Nanobody design against a DUF493 domain-containing protein

The target is a DUF493 domain-containing protein from Succinivibrionaceae, possibly one domain of it: MTTIFEDNKQDKNQPGFKDLMQFPAVVDFRIIIDALEEDGLNKLKAEMNKLTNGQCMEVKGEPRVSSNGKYVSYTLPARVGSAELLKSVYKAVGALPFVKHIL

The starting nanobody, numbered sequentially along its chain, is: DVQLVESGGGLVQAGGSLRVSCAASGRTDSIFAMGWFRQAPGKEREFVAAINFFLDKTYYADSVKGRFTISRDSAKNTVYLQMNSLKPEDTAVYYCAAAPGFQGFDPFNPESYNYWGQGTQVTVSS

Predicted starting complex, target first:
């Protein structure tokens, strides 16, 4: 598992930007959903845990509600072991009918 | 270490089309995503469109959805914004932006982008 914590943008000897996509990694998934979706956060967490084989963590920070109240944004950390899994999470979560965006 | 150059701006009549381009140079193999923002006089810079190179996923502002298309030419490290059905309210300086990092990236937020071009003027007349 690779822990990602960086101030690496300040220095000409920094790794190339593609090195920031090393796996395994904990990824902070930012997901925007319909604010009126019944039990929407729990549905998200269930899908994330299904996709990541139980590696979804607790919501990070406070949810953010859009200015018009239609959407809510959650930050959901999860450990992903591969680029293939990362892409699968984006595809599957993005296909959920109550998900506006996965960022 | 990454330079972005926009081109293709100009004057176009309402209802017309225009394509703007952004060529990236330098350490381009590290670019995770690219996007287009625009700024009209007296207004804040606003998001237009973005593409995530890793996921091949696109994002659009609601105001341009269905009219604008972002695409890339990975062989030339170039992104395009095809703007159709142009309206006077699309008049702005269009800026290209690039993001190298995956963590905390929000395609809609200009603060997520580390590199910016000089902008290209698009003017839509009535």
């Amino acid at each position: 598992m690779t822990t990602i914590f960086e101030d690496n943008k300040q220095d000409k000897n920094q790794p190339g930007f593609k090195d920031l996509m090393q796996f395994p990694a904990v990824v902070d998934f930012r997901i925007i959903i319909d604010a009126l979706e019944e039990d929407g956060l729990n549905k998200l967490k269930a899908e994330m845990n299904k996709l990541t084989n139980g590696q979804c963590m607790e919501v990070k920070g406070e949810p953010r509600v859009s200015s018009n109240g239609k959407y809510v944004s959650y930050t959901l950390p999860a450990r992903v072991g591969s680029a293939e899994l990362l892409k699968s999470v984006y595809k599957a979560v993005g296909a959920l009918p109550f998900v506006k965006h996965i960022l | 270490d990454v330079q972005l150059v926009e081109s293709g701006g100009g004057l176009v009549q309402a209802g017309g089309s225009l394509r703007v381009s952004c060529a990236a140079s330098g350490r381009t193999d590290s670019i995770f995503a690219m996007g287009w923002f625009r700024q009209a006089p007296g207004k804040e810079r606003e998001f237009v469109a973005a593409i995530n190179f890793f996921l091949d996923k696109t994002y659009y502002a609601d105001s341009v959805k269905g009219r604008f298309t972002i695409s890339r030419d990975s062989a030339k490290n170039t992104v395009y914004l095809q703007m159709n059905s142009l309206k006077p309210e699309d008049t702005a300086v269009y800026y290209c932006a690039a993001a190298p990092g995956f963590q905390g990236f929000d395609p809609f937020n200009p603060e997520s982008y580390n590199y910016w071009g000089q902008g290209t003027q698009v003017t839509v007349s009535s």

All structures and changes in binding described here are predictions, not measurements.

1. The first mutant combines D106T and Y115K in the binder's CDR3. Asp106 forms a salt bridge with target Arg30 and rests against target Leu103, while Tyr115 makes no lasting contact. The pair yields a binder predicted to grip the target less firmly than the starting design, which remains our template, the best design so far. No reliable pose emerges. Losing the salt bridge may contribute, but the two replacements cannot be separated.

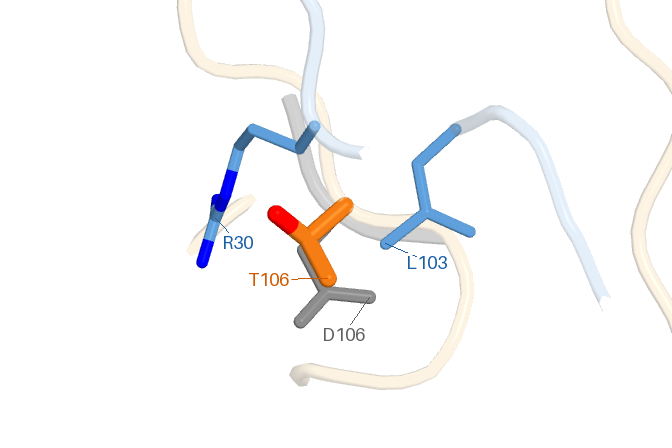
D106T overlaid on the template's pose, with the old side chain in gray, the new one in orange, and target Arg30 and Leu103 in blue. These views use one predicted model apiece and draw its polar contacts as dashes; the text goes by what most predictions agree on, which may be fewer bonds.

2. Next come S30M in CDR1 and N114I in CDR3. Ser30 grazes target Gly16 and Phe17, and Asn114 has no steady partner on the target. In this model, the replacements appear to leave the binder far worse at binding. Its placement becomes uncertain, so the contacts cannot tell us why.

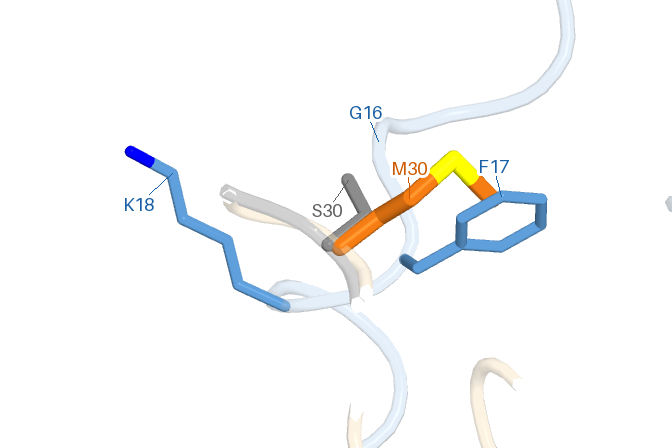
S30M overlaid on the template's pose, near target Gly16, Phe17 and Lys18.

3. This mutant pairs Y59V in CDR2 with F108Y in CDR3. Tyr59 lightly touches the target's last residues, His101, Ile102 and Leu103, and Phe108 lies against target His101 and Leu103. Engineered into the template, the pair greatly loosens predicted binding, and no dependable pose is found. Both replacements face the same patch, which suggests that it is sensitive to side-chain shape or polarity.

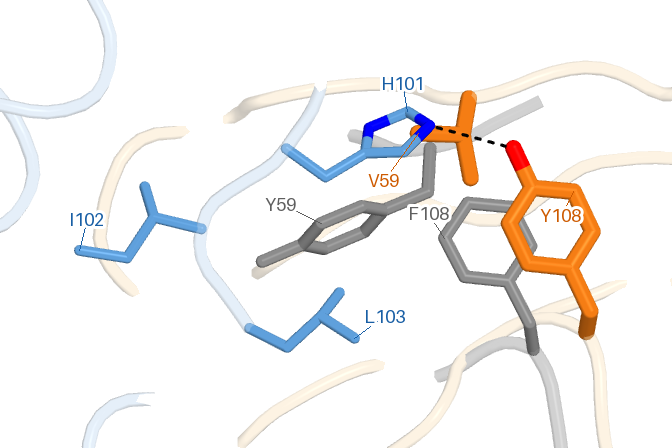
Y59V and F108Y with target His101, Ile102 and Leu103.

4. K57I replaces a CDR2 lysine that brushes target Tyr90 and Ile102. What it does, basically, is leave predicted binding as it was. Ile57 now packs against Tyr90, but the pose shifts: binder Phe102 leaves target Leu86 and Tyr90, and binder Asp106 leaves target Leu103. The gain and losses plausibly cancel, and the template is unchanged.

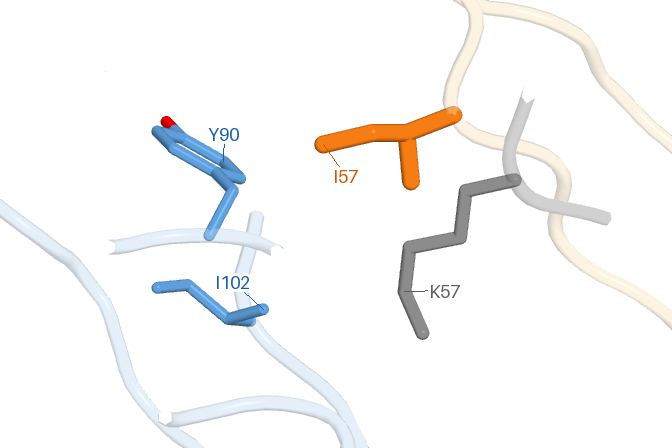
K57I with target Tyr90 and Ile102.

5. K57A trims the same lightly engaged lysine to a methyl group. Relative to the template, computed binding persists unchanged, and the replacement is not kept. Ala57 makes no steady contact, and in a shifted pose binder Asp106 no longer rests on target Leu103. The lysine's charge apparently contributes little.

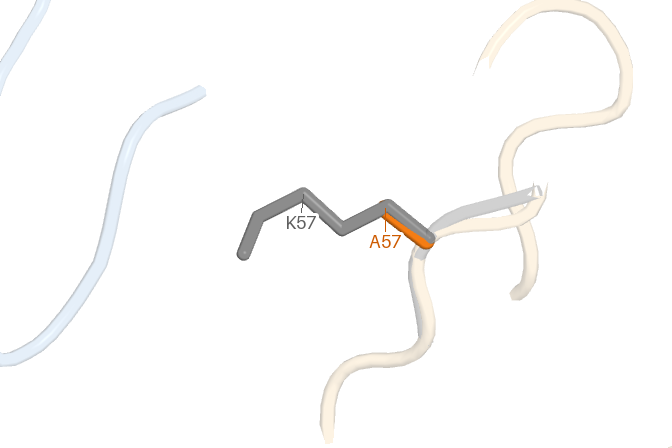
K57A, with the old binder overlaid on the new pose and no target residue near enough to draw.

6. G104D alters a CDR3 glycine whose backbone hydrogen-bonds to target Arg30. When introduced into this binder, it impairs predicted binding, and the complex cannot be modelled with confidence. An acid beside an arginine looks attractive, but glycine permits close approaches and backbone angles that other residues do not, and this may matter more here.

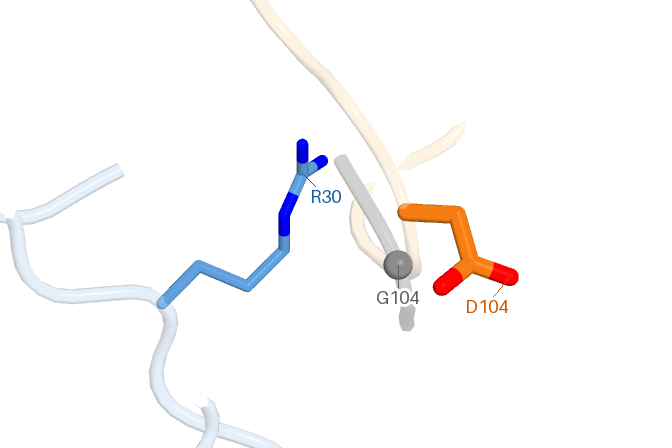
G104D with target Arg30.

7. S30V changes only the CDR1 serine that skims target Gly16 and Phe17. It yields a binder expected to hold the target less firmly than the template does. There is no trustworthy pose to inspect, though a branched, nonpolar side chain may fit this edge of the starting interface poorly.

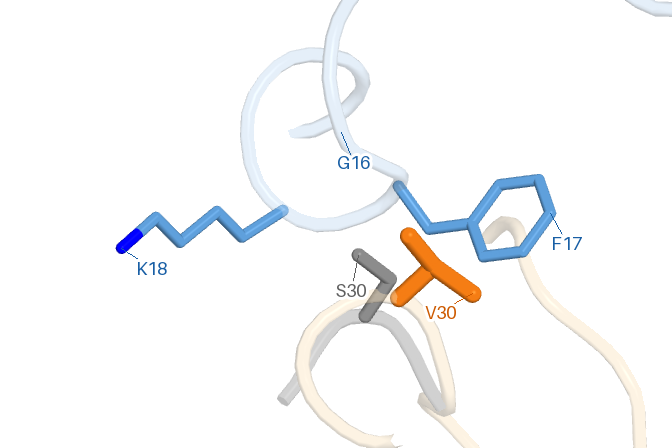
S30V overlaid on the template's pose, near target Gly16, Phe17 and Lys18.

8. P100V and G101Q change neighbours in CDR3. Pro100 just reaches target Phe17, and Gly101 has no stable contact. In this model, the pair appears to leave the binder better at binding, and the mutant becomes the template. Val100 only grazes target Leu20 and Gln101 has no steady partner, but the pose shifts. Binder Phe32 now packs against target Leu20, binder Lys57 against target Tyr90, and the backbone of binder Phe105 hydrogen-bonds to target Arg30. In exchange, binder Phe102 gives up target Val27 and Tyr90, and binder Asp106 loses its salt bridge. Proline and glycine strongly influence backbone shape, so the benefit probably comes from a reseated loop, though neither replacement can be credited alone.

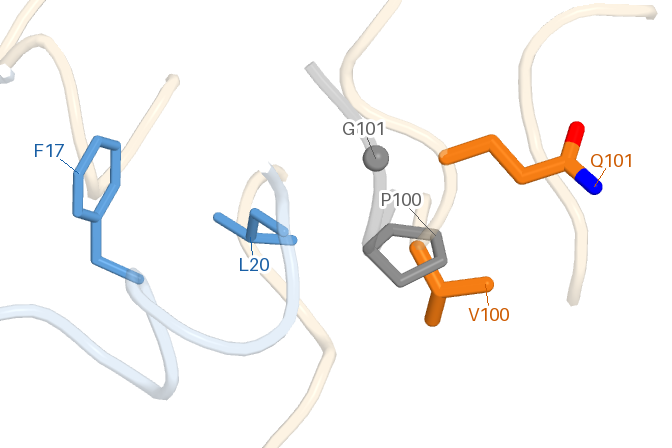
P100V and G101Q with target Phe17 and Leu20.

9. Now consider Y59I with P107T. In the new template, Tyr59 hydrogen-bonds to the backbone of target Ile102, and CDR3 Pro107 sits against target Leu103. Built into the template, these replacements sharply loosen modelled binding and leave no reliable pose. Isoleucine cannot supply the tyrosine's hydrogen bond, and threonine lacks proline's rigid ring; either loss could be responsible.

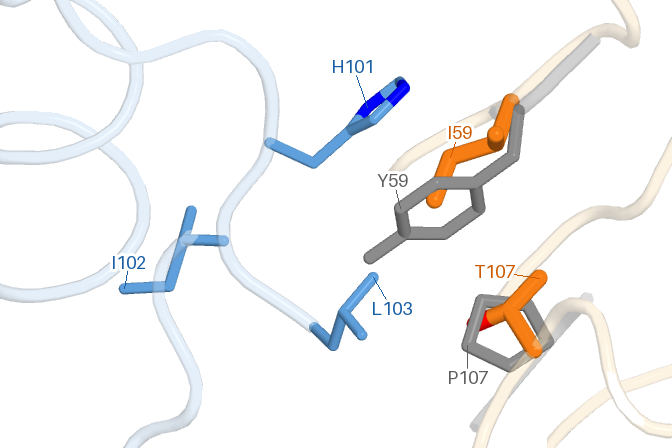
Y59I and P107T overlaid on the template's pose, near target His101, Ile102 and Leu103.

10. K57L replaces the CDR2 lysine that now lies against target Tyr90. Its effect is to boost predicted binding, and it is carried forward. Leu57 keeps the same partner, probably covering the aromatic ring without the cost of partly burying a charge. Isoleucine brought no gain here earlier, but both the side-chain shape and the template differ.

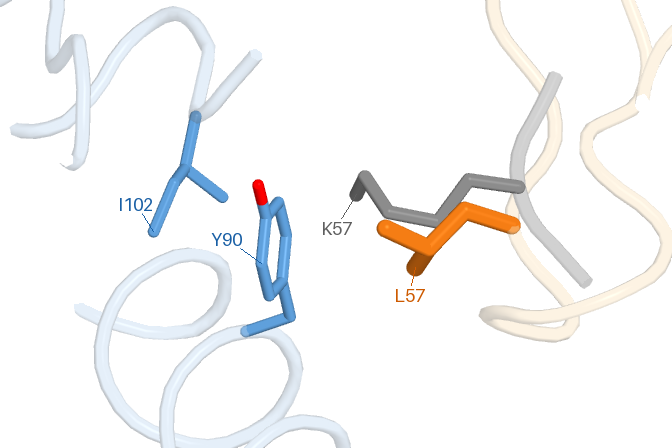
K57L with target Tyr90 and Ile102.

11. F54L and L57V shrink two CDR2 side chains. Phe54 nestles among target Phe17, Leu20, Ala83, Leu86 and Lys87, with a backbone hydrogen bond to Lys87, while Leu57 covers target Tyr90. Relative to the template, predicted binding holds about level, and neither replacement is kept. Leu54 retains only target Leu20, and Val57 still meets Tyr90. The contacts do not explain why so much lost packing costs so little.

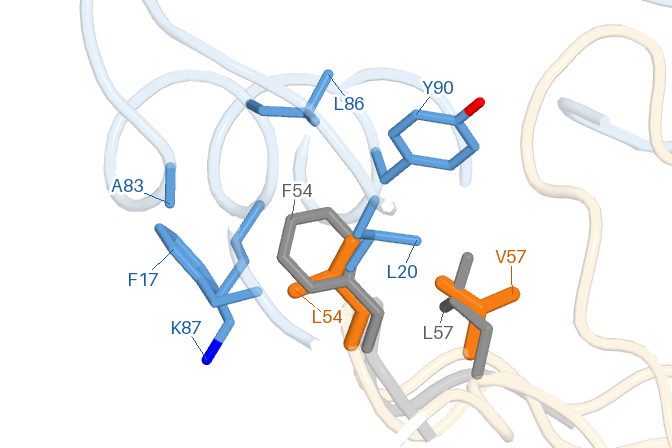
F54L and L57V with target Phe17, Leu20, Ala83, Leu86, Lys87 and Tyr90.

12. D29S removes a CDR1 charge in glancing contact with target Gly16. Introduced into this binder, it has no clear effect on computed binding, so the template stands. Ser29 grazes the same glycine, and binder Lys65 comes near the like-charged target Lys100. Binder position 29 seems peripheral.

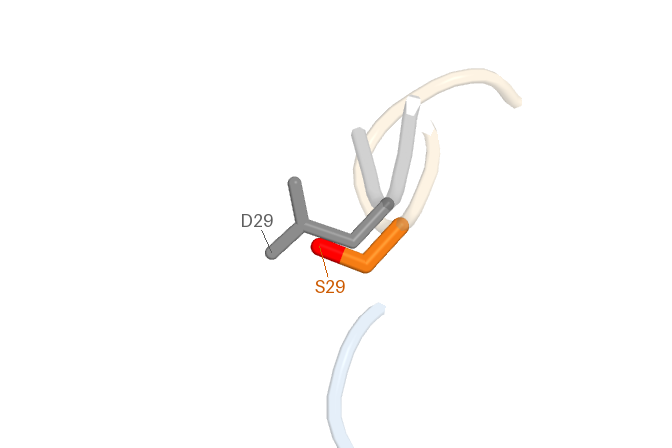
D29S, with no target residue near enough to draw.

13. This mutant carries S30V and F54Y. Ser30 now brushes target Leu20, and Phe54 occupies its broad site between the target's helices. The pair yields a binder predicted to grip about as firmly as the template, and is not adopted. Val30 has no steady contact, while Tyr54 meets target Gln14, Phe17, Leu20 and Lys87. S30V was unfavorable earlier, so either the newer template tolerates it or the tyrosine compensates.

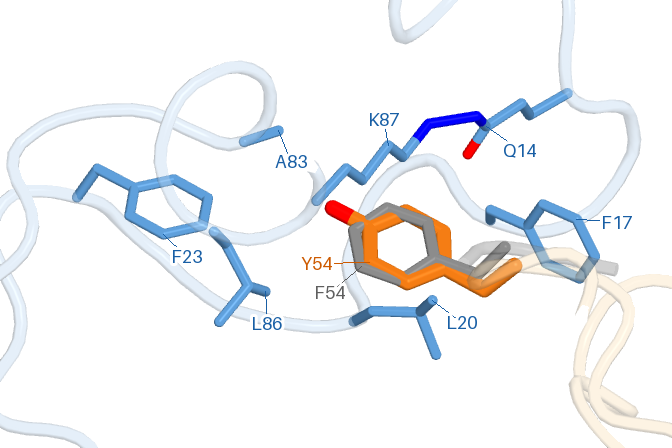
F54Y with target Gln14, Phe17, Leu20, Phe23, Ala83, Leu86 and Lys87.

14. F53Y and Y59F add one hydroxyl to CDR2 and remove another. Phe53 lightly touches target Phe17, and Tyr59 bonds to the backbone of target Ile102. In this model, the binder appears worse at binding. The pose shifts, Tyr53 loses steady contact, and Phe59 leans on target Leu103 without the hydrogen bond. That missing bond is a likely cause, although F53Y may share the blame.

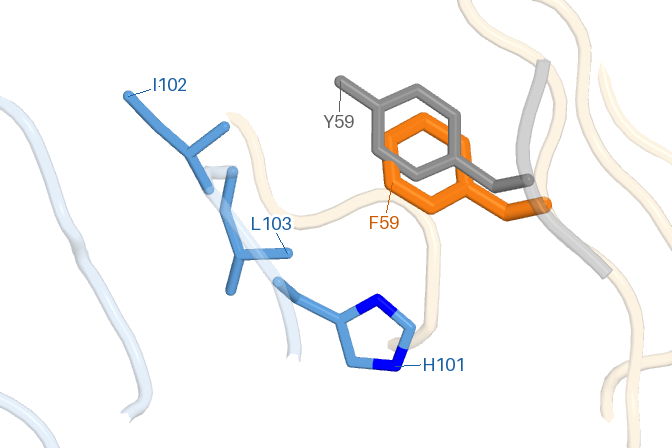
Y59F with target His101, Ile102 and Leu103.

15. F108Y, this time alone, adds a hydroxyl to the CDR3 ring lying on target His101 and Leu103. Engineered into the template, it loosens predicted binding. Tyr108 keeps only Leu103. Binder Gln103 gains a hydrogen bond to the backbone of target Val26, but framework Asp62 loses its salt bridge to target Lys100, and binder Phe102 leaves target Leu20. The site seems to prefer a wholly nonpolar ring, which may also partly explain mutant 3.

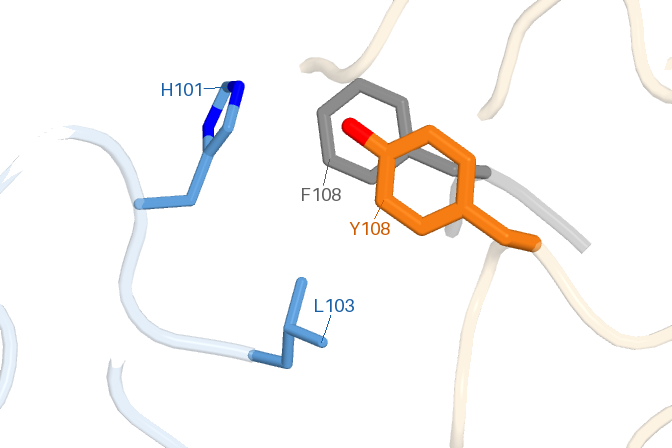
F108Y with target His101 and Leu103.

16. F32Y makes the same chemical change in CDR1, where Phe32 presses on target Leu20. What it does is reduce modelled binding. The pose moves, and Tyr32 lies against target Phe17 instead. Perhaps the hydroxyl is poorly accommodated beside the leucine and displaces the ring.

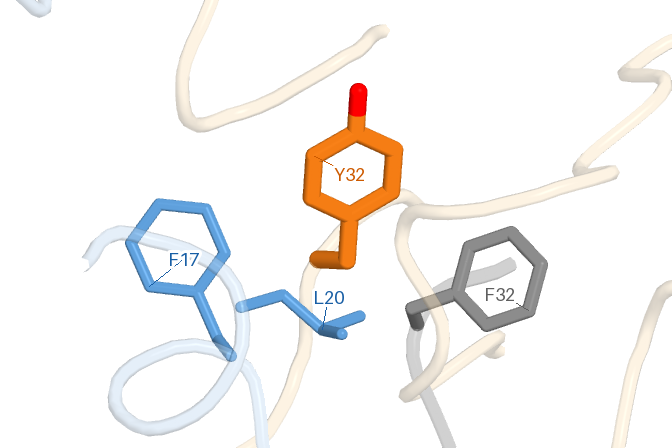
F32Y with target Phe17 and Leu20.

17. D56N in CDR2 accompanies G104T in CDR3. Asp56 just reaches target Lys87, and Gly104 makes its backbone hydrogen bond to target Arg30. Relative to the template, predicted binding deteriorates. In the shifted pose, Asn56 has no lasting contact and Thr104 merely grazes Arg30. Together with G104D, this suggests that position 104 accepts side chains poorly, though D56N may also contribute.

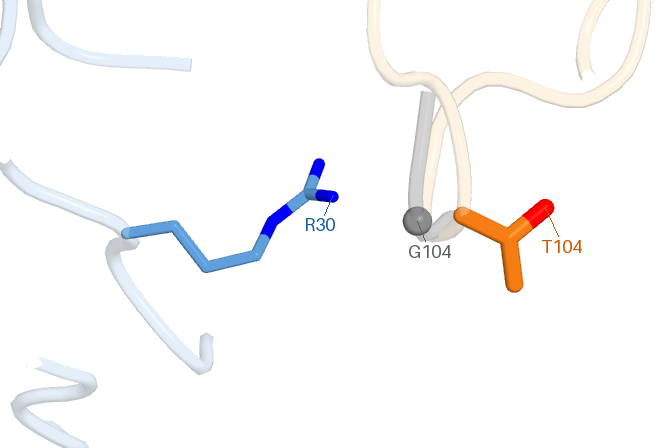
G104T with target Arg30.

18. S30N is paired with F105I. Ser30 skims target Leu20, and the backbone of CDR3 Phe105 bonds to target Arg30. When introduced into this binder, the pair severely impairs computed binding. The pose changes: Asn30 makes no steady contact, Ile105 only brushes target Arg30 and Leu103, and binder Phe54 loses target Leu20. Isoleucine branches close to the backbone and may disturb the hydrogen bond, but its effect is not isolated.

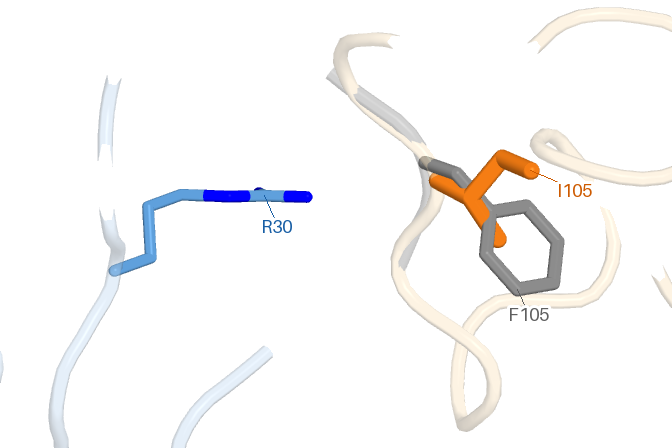
F105I near target Arg30, with the old binder overlaid on the new pose.

19. L55V shortens a CDR2 leucine that rests on target Leu86 and Tyr90. It yields a binder predicted to grip the target more firmly than the template, and it is kept. Val55 retains only Tyr90, and binder Phe102 regains its packing against that same ring. The smaller side chain may leave room for CDR3 to settle against the helix.

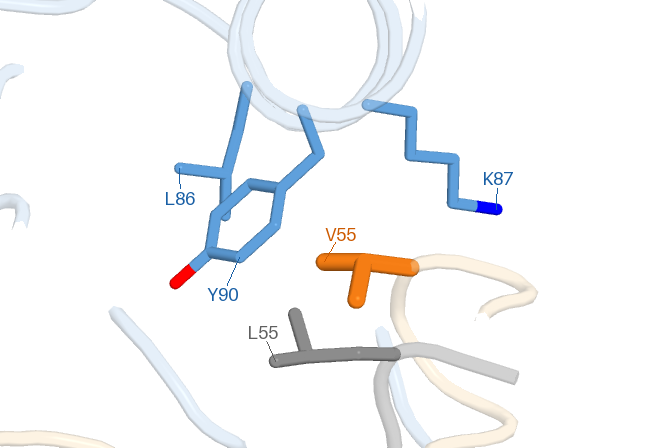
L55V with target Leu86, Lys87 and Tyr90.

The best design overall carries L55V, K57L, P100V and G101Q, and is predicted to bind far better than the start, with a confidently modelled interface: DVQLVESGGGLVQAGGSLRVSCAASGRTDSIFAMGWFRQAPGKEREFVAAINFFVDLTYYADSVKGRFTISRDSAKNTVYLQMNSLKPEDTAVYYCAAAVQFQGFDPFNPESYNYWGQGTQVTVSS

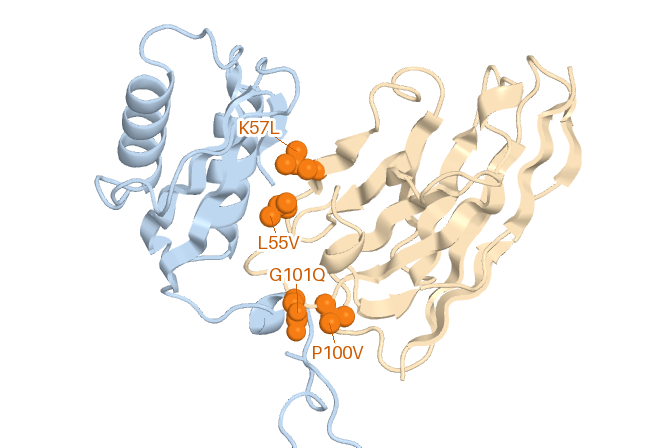
The final complex, with the target in pale blue, the binder in pale orange, and side chains that differ from the start as orange spheres.

The predictions favor a binder that covers the target's helices with nonpolar side chains. Binder Phe32, Phe53 and Phe54 together cover target Phe17, Leu20, Ala83 and Leu86, although leucine and tyrosine are tolerated at position 54 in double mutants. Target Tyr90 suits aliphatic partners, valine at binder position 55 and leucine at 57. Binder Phe102 joins them there and also reaches target Leu20, Met21 and Leu86. Val100 and Gln101 are favored as a pair, probably for the way they position CDR3.

Along the target's strands and tail, the predictions favor hydrogen bonds involving the backbone, supported by close packing. Binder Gly104 and Phe105 bond through their backbones to target Arg30, while binder Gln103 and Tyr59 bond to the backbones of target Val26 and Ile102, respectively. The nonpolar rings of binder Pro107 and Phe108 cover target Leu103, with Phe108 also on target His101. The starting salt bridge to target Arg30 appears dispensable in the final pose.

On the binder, the predictions argue against adding a side chain at position 104 or a hydroxyl to Phe32 or Phe108. With less certainty, because the evidence comes from double mutants, they also favor leaving Tyr59, Phe105 and Pro107 intact, and no mutant that replaces Ser30 improves predicted binding.